User: Here are a target and a 92-residue minibinder.

The target, an alcohol dehydrogenase from Mycobacteriales: MIAAVIPEFGRMKVREVDDPQLSGSTDVIVKVAAAGVCRTDLETMSGGLVPAYGQPIFPYVAGHETTGWVEAVGSEVSVVAPGDPVLLHPLITCGLCDGCRAGRDMYCSNSRFPGVDATTWGGFAEYMLTGERAVVPLPGDADLVELAGFSDAGLTAYHAVKRLVPYLNPNGTVAVIGVGGVGHFAVQLLREMTSCTVIALDVDSARAQLGEQLGAHASFHGPIETLLESVLELTNGGVDAVMDCASGGSQSVTPLDFVRKGGTVSLVGGGASLNVDTLSAVVKEITIVTNLVGTYTELQELIGMQRSGLRSLHTTFPLSDTTEALHALTTGSVAGRAVLVP

The starting binder: GLSEEEVEELRRYLTPERAERVLRELRRQAEASGDPIDELIYRFLEGAQAAARTPEEEVDAQVRTLEYWAEEFPDEPVVQAALEQLKEEARQ

The two are predicted to dock like this:
């Protein structure tokens, strides 16, 4: 098969590799229709995930947002058959630990994270090996290219909004920092799932305006210091909650500065340090919420929300152009999600 | 990219200490510019160097990474500047 292979940190090569083989009785091989590209894939290439997942066994294949058709199934697979269209949950879970039994896929003590975990190959290929527990069956008419971004970016945003709702008042205000691959879902989901006023924030004017097109009531663009000034002026002292989808902040401005006294900060994703002056946080009685992916059931719920007009904005690249997709993501020249098509 | 003669010159005369000076300068340039491509290239070189098991592997990893990126994105100024800095260090 053809795959976008990481032979060592800092490089990627599109080349022929061996096809995946069934080995476990619950294994599923997927013919990839589309694979979403995320900033996490840049961390995989750079070695930025080594503290979390250890040193990769090279060659490695990234990609954790995959749709496709079932190619082959192990002898005990019952939920899908060859030819079925599917969306992959990012995690392959064990089903037997306390996290799995509680329906908390992200808490699985024996999970694999294909394309992220440094050992399990992901979706930047023509075929991908996964497990039955990660496979979400789709209707035969599903748009597999549009649905790729739902697998992680959409799921992460949905999970984060659900965790934020208990902290929100019906007429409250919520700012979304970063209207990118995750943030463009977050804006839409806040509008669908809450009655809050939504404020879209981005350094880029086109991405901020995209937030309004997707349902935000206001948008601001510019450096984070300018974004903070605009939010404080509009709200007379801060929003009720902020969703940080950009790992935003500077030495002088953090996501905590955007919220009013008693406000909530939702951290969506990683890749930066957050330095908190504890007295400043205590005086404001701030709540900080972190978010990790979402559950299998939440992914099923999210797919069902397409009926409300939820969109995955995307730009497609052939698999042979994986490096161009990563470059476009880095420059911010992609609205929503970059998506690879084998 | 690099000619066969330039690759041979780098392999023969580029020391790990000189290669490390280039990496530190690229880091300073990325921090000063705030350009996301400058930061990306620096982080890829840092990751490739950190994975090397010997000082010779550190130099070779930087050369391979920059040679690859020079082929993929020949118009990126940071890649061309990094190659020129490596050549300059090798000539000393």
């Amino acid at each position: 098969m053809i795959a976008a292979v990481i032979p060592e940190f800092g490089r990627m090569k599109v080349r022929e590799v061996d096809d995946p083989q069934l080995s476990g009785s619950t294994d599923v091989i997927v013919k990839v229709a589309a694979a979403g590209v995320c900033r996490t894939d840049l961390e995989t290439m750079s070695g930025g995930l080594v503290p979390a997942y250890g040193q990769p066994i090279f060659p490695y294949v990234a990609g954790h947002e995959t749709t496709g058709w079932v190619e082959a199934v192990g002898s005990e697979v019952s939920v899908v058959a060859p030819g079925d269209p599917v969306l992959l949950h990012p995690l392959i879970t064990c089903g037997l630990c306390d996290g799995c039994r509680a329906g908390r896929d992200m808490y699985c003590s024996n999970s694999r994270f294909p394309g992220v975990d440094a050992t399990t190959w992901g979706g930047f290929a023509e075929y991908m090996l996964t497990g039955e527990r990660a496979v979400v069956p789709l209707p035969g008419d599903a748009d597999l290219v549009e649905l790729a971004g739902f697998s992680d970016a959409g799921l992460t945003a949905y999970h984060a909004v659900k965790r934020l709702v208990p902290y929100l008042n019906p007429n409250g205000t919520v700012a979304v920092i970063g209207v990118g691959g995750v943030g463009h879902f977050a804006v839409q989901l806040l509008r669908e799932m809450t009655s809050c006023t939504v404020i879209a924030l981005d350094v880029d004017s086109a991405r901020a305006q995209l937030g309004e097109q997707l349902g935000a009531h206001a948008s601001f663009h510019g450096p984070i210091e300018t974004l903070l000034e605009s939010v404080l002026e509009l709200t007379n002292g801060g929003v009720d909650a902020v969703m940080d989808c950009a790992s935003g902040g500077s030495q002088s401005v953090t996501p905590l500065d955007f919220v009013r006294k008693g406000g909530t900060v939702s951290l969506v994703g990683g890749g930066a340090s957050l330095n908190v002056d504890t007295l400043s946080a205590v005086v404001k009685e701030i709540t900080i919420v972190t978010n990790l992916v979402g559950t299998y059931t939440e992914l099923q719920e999210l797919i069902g929300m397409q009926r409300s007009g939820l969109r995955s904005l995307h730009t497609t690249f052939p698999l042979s152009d994986t490096t161009e997709a990563l470059h476009a993501l880095t420059t911010g020249s992609v609205a929503g999600r970059a998506v690879l098509v084998p | 990219g690099l000619s066969e003669e330039e690759v041979e010159e780098l392999r023969r005369y580029l020391t790990p200490e000189r290669a490390e000076r280039v990496l530190r300068e690229l880091r300073r340039q990325a921090e000063a510019s705030g350009d996301p491509i400058d930061e990306l290239i620096y982080r890829f070189l840092e990751g490739a160097q950190a994975a090397a098991r010997t000082p010779e592997e550190e130099v070779d990893a930087q050369v391979r990474t920059l040679e690859y990126w020079a082929e993929e994105f020949p118009d990126e100024p940071v890649v061309q500047a990094a190659l020129e800095q490596l050549k300059e260090e090798a000539r000393q």

Where do they meet?

Model: The binder's third and fourth helices and the following loop cover the target's Glu8 to Met12 loop and helical patches around Met45 and from Thr323 to Thr331. All structures and outcomes here are computed, with no experimental check.

User: Binder Arg24, in helix 2, makes no lasting target contact. Evaluate R24A against the starting design.

Model: It probably underperforms by a wide margin, and no reliable bound structure emerges. Interface contacts don't explain this; perhaps the arginine supports the binder's fold.

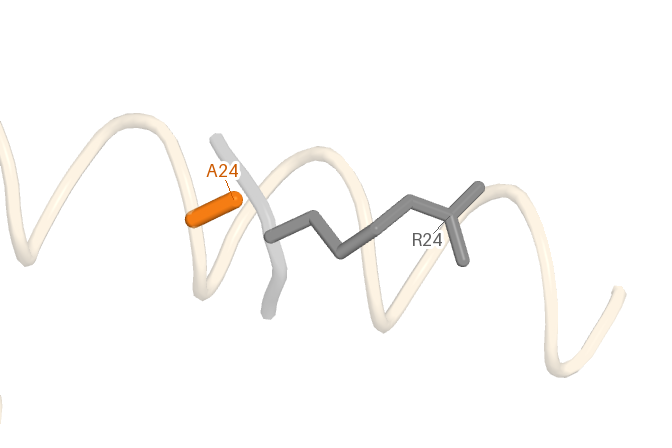
R24A, with no target residue near enough to draw; close-ups show old side chains gray, new ones orange and target residues blue. Only one of the repeated predictions is pictured each time, with dashes for its possible hydrogen bonds; a bond that most other predictions lack is treated as absent in the text.

User: Imagine R18Q+Q29R, at helix 2 positions that also lack stable target contacts. How would affinity compare?

Model: Predicted affinity is higher, making this the running best. Neither new residue engages the target, so any benefit is presumably indirect.

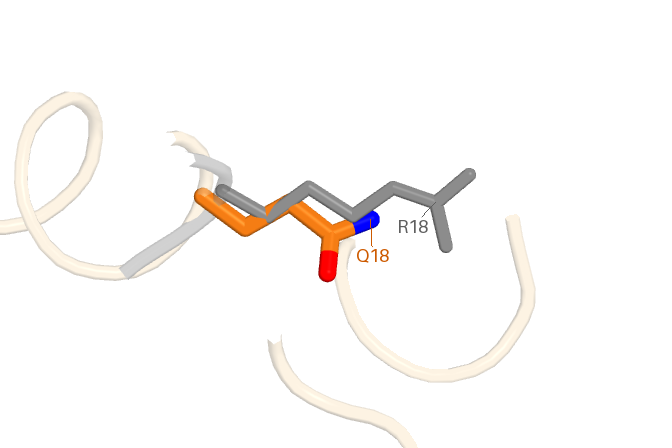
R18Q, with no target residue near enough to draw.

User: Phe44, in binder helix 3, rests against target Gly10, Met45 and Ser46. Is F44M predicted to strengthen or weaken binding?

Model: It is predicted to strengthen it, and the edit is carried forward. Met44 keeps those partners and adds target Leu42, while binder Tyr68 and Trp69 now reach target Met45. Tyr68 loses its hydrogen bond to the target's Met12 backbone, and binder Glu72 no longer sits near the like-charged target Glu324. A flexible, nonpolar chain probably fits here better than a rigid ring.

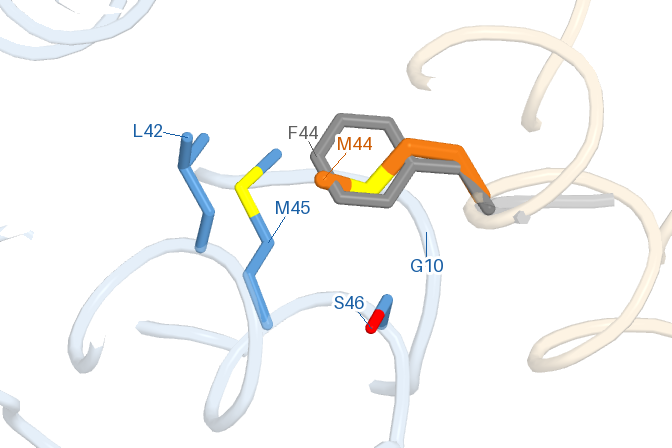
F44M with target Gly10, Leu42, Met45 and Ser46.

User: Ile37, in binder helix 3, lies against target His327, Thr330 and Thr331. How does I37H perform?

Model: It probably falls far below the running best. His37 misses Thr330, and binder Glu76 loses its hydrogen bond to target His327. A flat, polar ring seems a poor substitute for branched hydrocarbon against this helix.

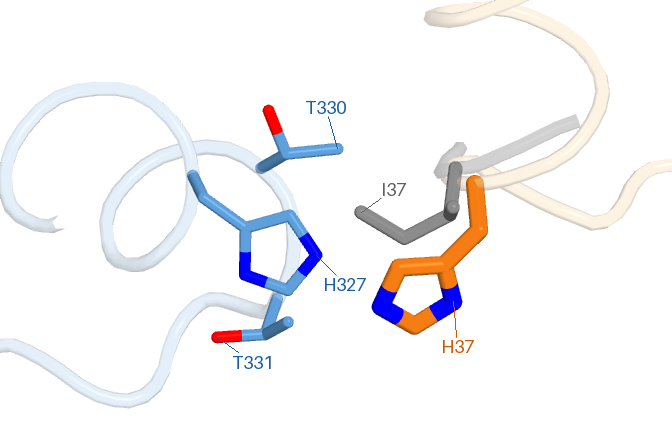
I37H with target His327, Thr330 and Thr331.

User: Binder Met44 touches target Gly10, Leu42, Met45 and Ser46. What would M44L do to affinity?

Model: Expected affinity is lower. Leu44 misses Leu42, and binder Tyr68 leaves target Met45 while regaining its bond to the Met12 backbone. This resembles the Phe44 arrangement, suggesting that methionine's unbranched reach matters as well as its hydrophobicity.

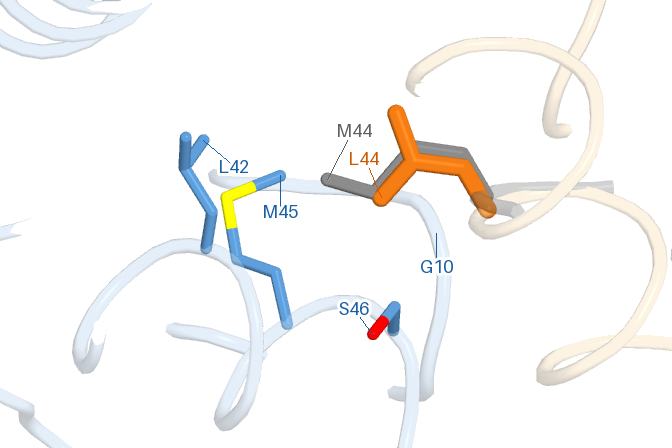
M44L with target Gly10, Leu42, Met45 and Ser46.

User: Phe73, in the loop after binder helix 4, covers target Thr323 and His327. Does F73S strengthen or weaken binding?

Model: Neither: predicted binding stays about the same, and Phe73 remains. Ser73 only grazes His327, so the ring's contacts apparently contribute little.

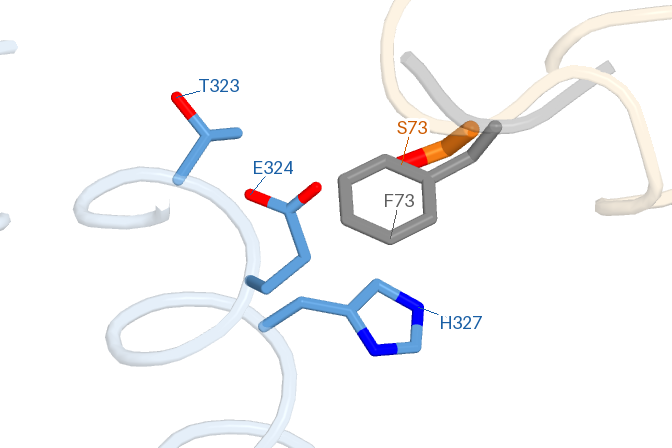
F73S with target Thr323, Glu324 and His327.

User: Leu40, in binder helix 3, leans on target Thr330. Evaluate L40I.

Model: It probably underperforms the running best. Ile40 keeps Thr330 and adds target Leu42, so the contacts don't explain the decline. Branching next to the backbone may suit this helical position less well.

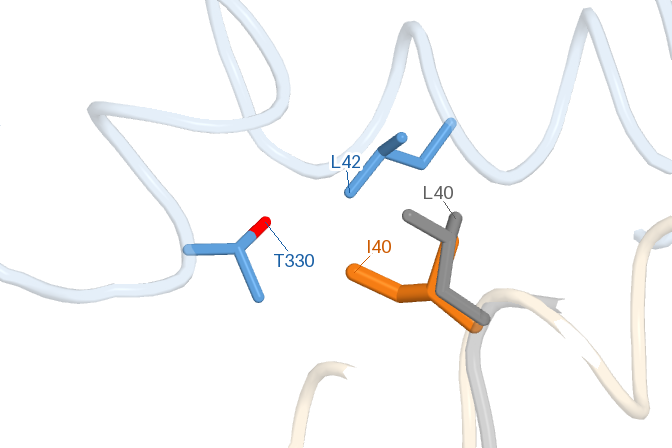
L40I with target Leu42 and Thr330.

User: Suppose M44H replaces the methionine lying among target Gly10, Leu42, Met45 and Ser46. How would affinity compare?

Model: Predicted affinity is much lower, with no dependable placement on the target. Histidine is rigid and polar, and probably pays for shedding water in this largely nonpolar spot.

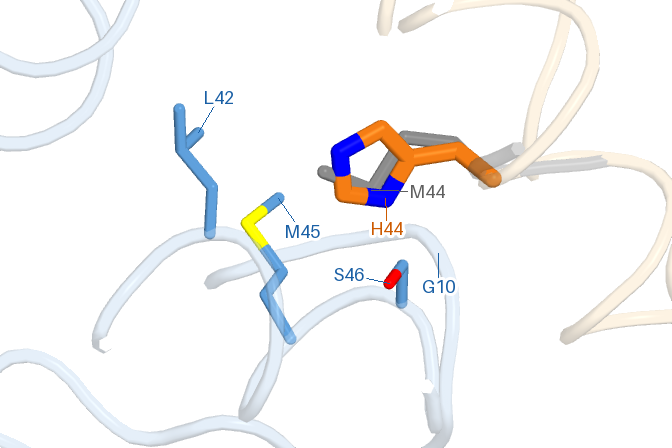
M44H laid onto the earlier design's pose, with target Gly10, Leu42, Met45 and Ser46.

User: Binder Ala48, in helix 3, brushes target Phe9, and binder Phe73 meets target Thr323 and His327. Does A48V+F73D strengthen or weaken binding?

Model: It is predicted to weaken it greatly. Val48 presses on Phe9 and forms a backbone hydrogen bond with target Ser46, while Asp73 hydrogen-bonds to His327. However, binder Met44 loses target Leu42, and binder Trp69 and Glu76 lose their bonds to target Gly10 and His327. Valine may shift the helix, or aspartate may be repelled by target Glu324; either edit could be responsible.

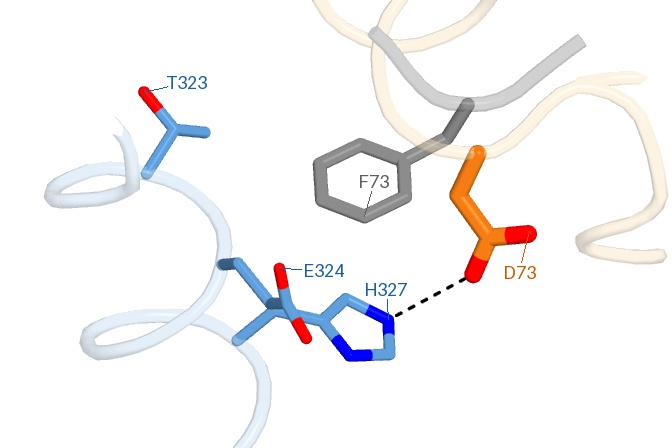
F73D with target Thr323, Glu324 and His327.

User: Tyr68, in binder helix 4, touches target Arg11, Met12 and Met45 and hydrogen-bonds to Thr323, while binder Ala48 skims target Phe9. Evaluate A48R+Y68R.

Model: It probably does far worse than the running best, and its binding position is uncertain. Arg68 would replace a well-connected ring with positive charge beside target Arg11, and Arg48 might be too bulky. Their effects can't be separated.

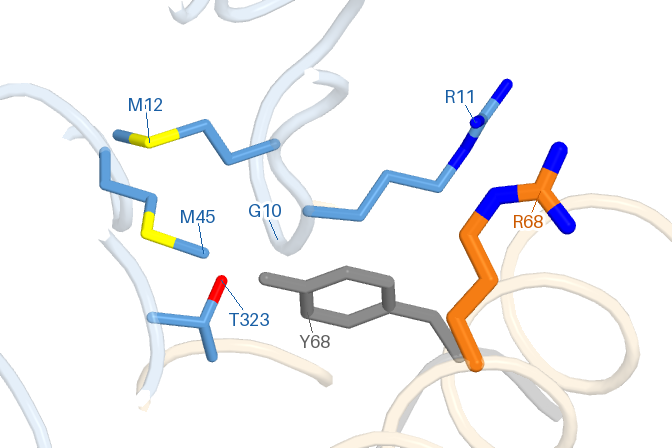
Y68R laid onto the earlier design's pose, with target Gly10, Arg11, Met12, Met45 and Thr323.

User: Imagine M44A+F73Y, changing the binder residues that meet the target's Gly10, Leu42, Met45 and Ser46, and its Thr323 and His327, respectively. What happens to affinity?

Model: Expected affinity drops sharply, and no trustworthy complex appears. Alanine would leave much of methionine's space empty. That seems the likelier cause, since position 73 tolerates serine, but tyrosine could contribute.

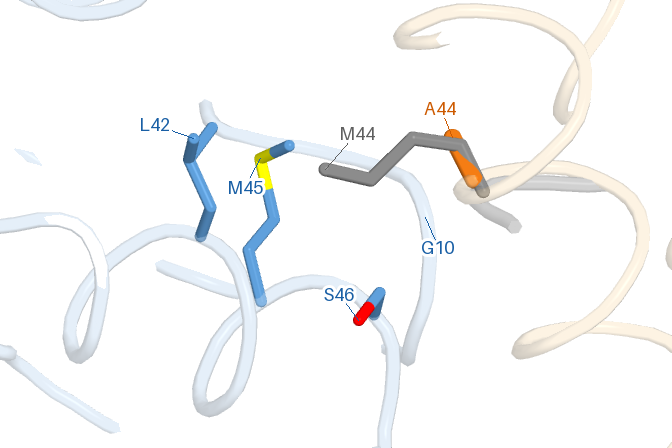
M44A with target Gly10, Leu42, Met45 and Ser46.

User: In binder helix 3, Leu40 contacts target Thr330 and Ala51 contacts target Phe9. Which way does L40H+A51L move binding?

Model: It is predicted to weaken it markedly. Both positions keep their partners, with His40 adding target Leu42 and Leu51 adding target Gln55. Binder Tyr68 regains its bond to the target's Met12 backbone, but it and Trp69 stop nestling against target Thr323. The larger side chains may nudge helix 4 out of place, though neither is isolated.

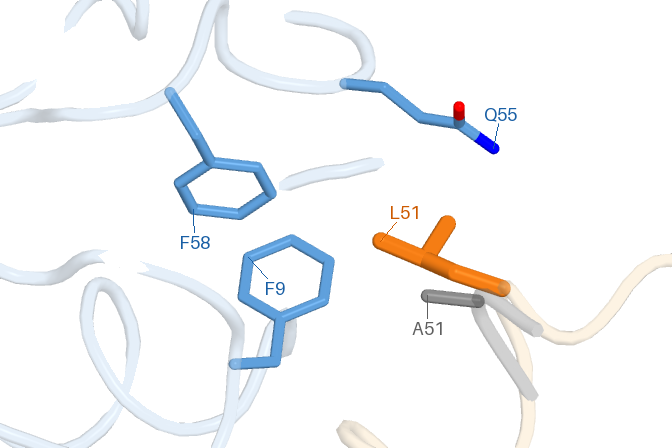
A51L with target Phe9, Gln55 and Phe58.

User: Evaluate L40D, again replacing the binder's leucine against target Thr330.

Model: It probably underperforms badly. Asp40 keeps Thr330 and forms a salt bridge with target Arg39, yet binder Ile37 loses target Thr331, and binder Trp69 loses target Met45 and Thr323. The bridge apparently can't repay the cost of partly burying a charge and loosening the surrounding fit.

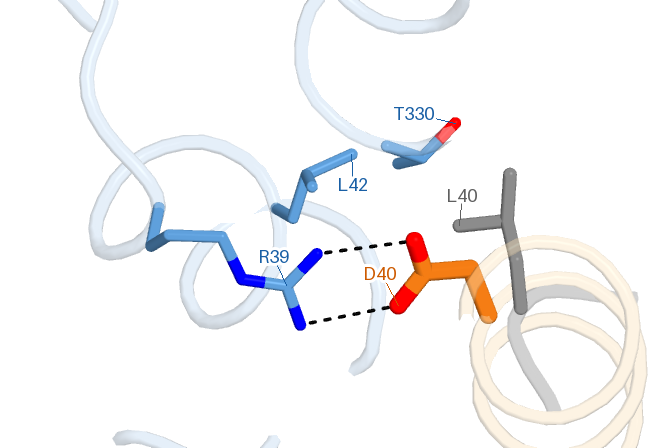
L40D with target Arg39, Leu42 and Thr330.

User: Imagine L40Q+A51Y, at the binder positions touching target Thr330 and Phe9. How would affinity compare?

Model: Predicted affinity is comparable, so the running best stands. Gln40 lies against Thr330 and hydrogen-bonds to it, while Tyr51 spreads across target Phe9, Gly47, Val50 and Gln55. Both edits may be harmless, or one may offset the other.

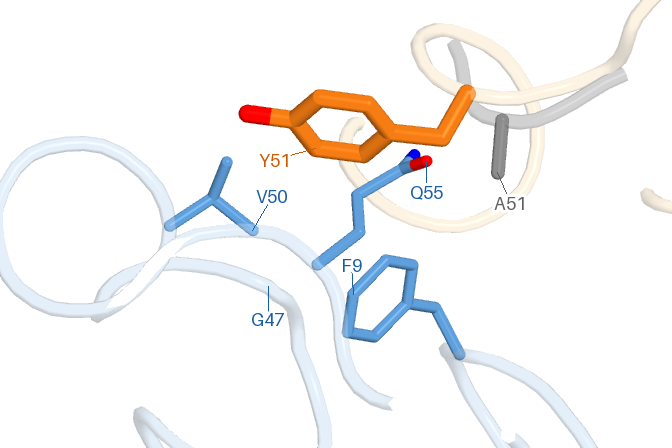
A51Y with target Phe9, Gly47, Val50 and Gln55.

User: Arg64, in binder helix 4, forms a salt bridge with target Glu8 but sits near target Arg11. Does R64Y strengthen or weaken binding?

Model: Predicted binding hardly changes, and Arg64 stays. Tyr64 gives up the bridge and lies along Arg11. The lost attraction may be balanced by new contact and relief from charge repulsion.

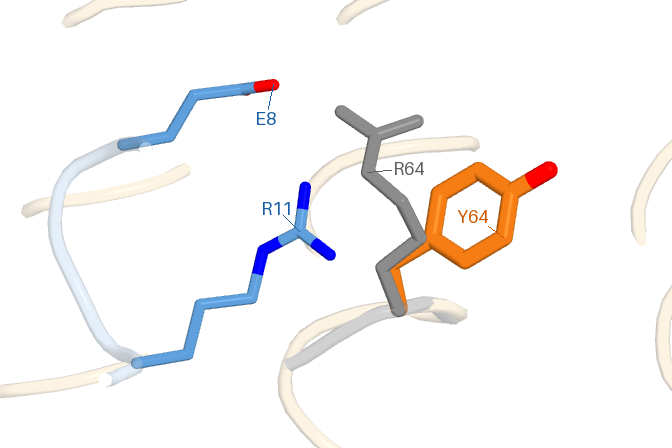
R64Y with target Glu8 and Arg11.

User: Binder Gln18 has no persistent target contact. Evaluate Q18R, which restores the starting residue.

Model: It probably matches the running best, which keeps Gln18. Arg18 also stays clear of the target. This hints that Q29R supplies the earlier paired gain, although Met44 is now present too.

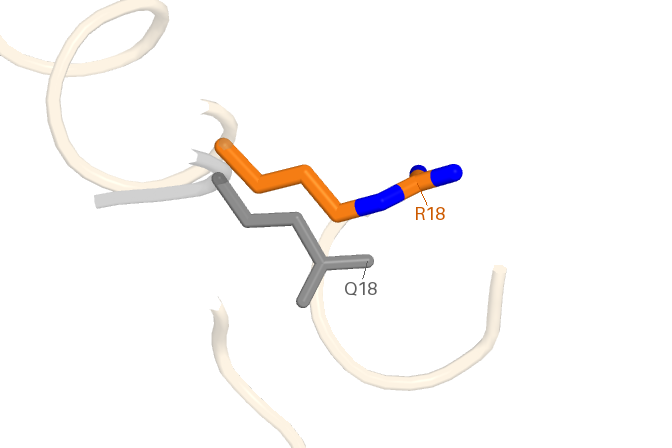
Q18R, with no target residue near enough to draw.

User: Imagine R64Q+F73L, replacing the binder's bridge to target Glu8 and its ring against target Thr323 and His327. How would affinity compare?

Model: Expected affinity is roughly unchanged, so neither edit is kept. Gln64 touches and hydrogen-bonds to target Arg11, Leu73 retains only His327, and binder Ile37 slips off His327. This fits the tolerance each position shows when edited alone.

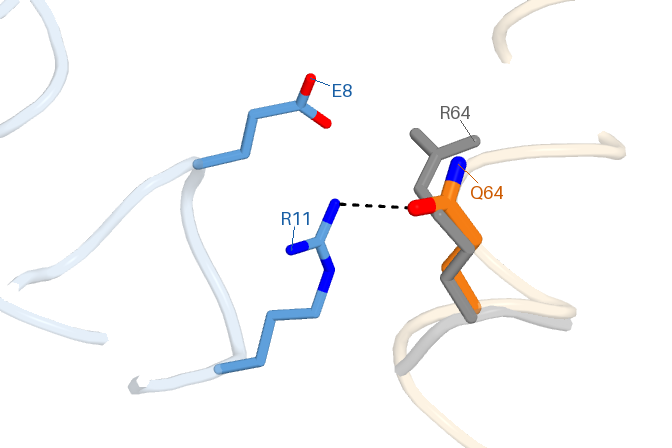
R64Q with target Glu8 and Arg11.

User: Which design is best overall, and what does this target want?

Model: The best carries R18Q+Q29R+F44M, with a confidently modelled interface and much stronger predicted binding than the start.

Its sequence: GLSEEEVEELRRYLTPEQAERVLRELRRRAEASGDPIDELIYRMLEGAQAAARTPEEEVDAQVRTLEYWAEEFPDEPVVQAALEQLKEEARQ

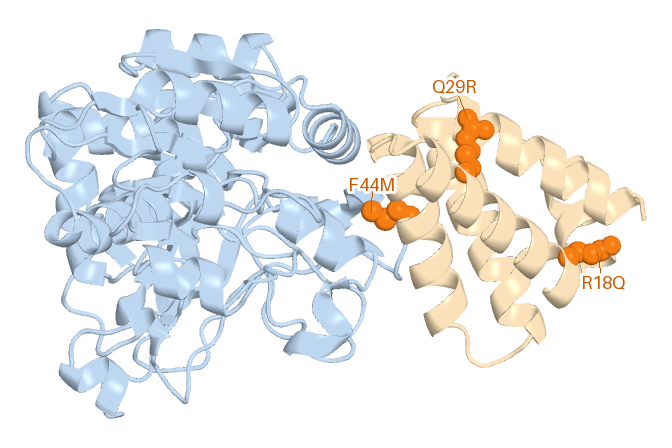
The final complex, with the target pale blue, the binder pale orange and side chains differing from the start as orange spheres.

The predictions favor a closely fitted, mostly nonpolar center. Binder position 44 prefers long, flexible methionine, reaching from target Gly10 to Leu42, over phenylalanine, leucine or histidine. Ile37 and Leu40 suit the target helix around Thr330, although glutamine at 40 is tolerated alongside Tyr51. Binder Tyr68 and Trp69 span target Met45 and Thr323 and supply hydrogen bonds, which argues for keeping these aromatics, though neither is edited alone.

Binder positions 64 and 73 look more forgiving, accepting several uncharged replacements without gain. The predictions argue against histidine at 37 or 44, aspartate or isoleucine at 40, and alanine in place of Arg24, despite its distance from the target. Enlarging Ala48 is suspect, though only on evidence from paired edits. Above all, they favor preserving the central fit over adding a contact or salt bridge that disturbs it.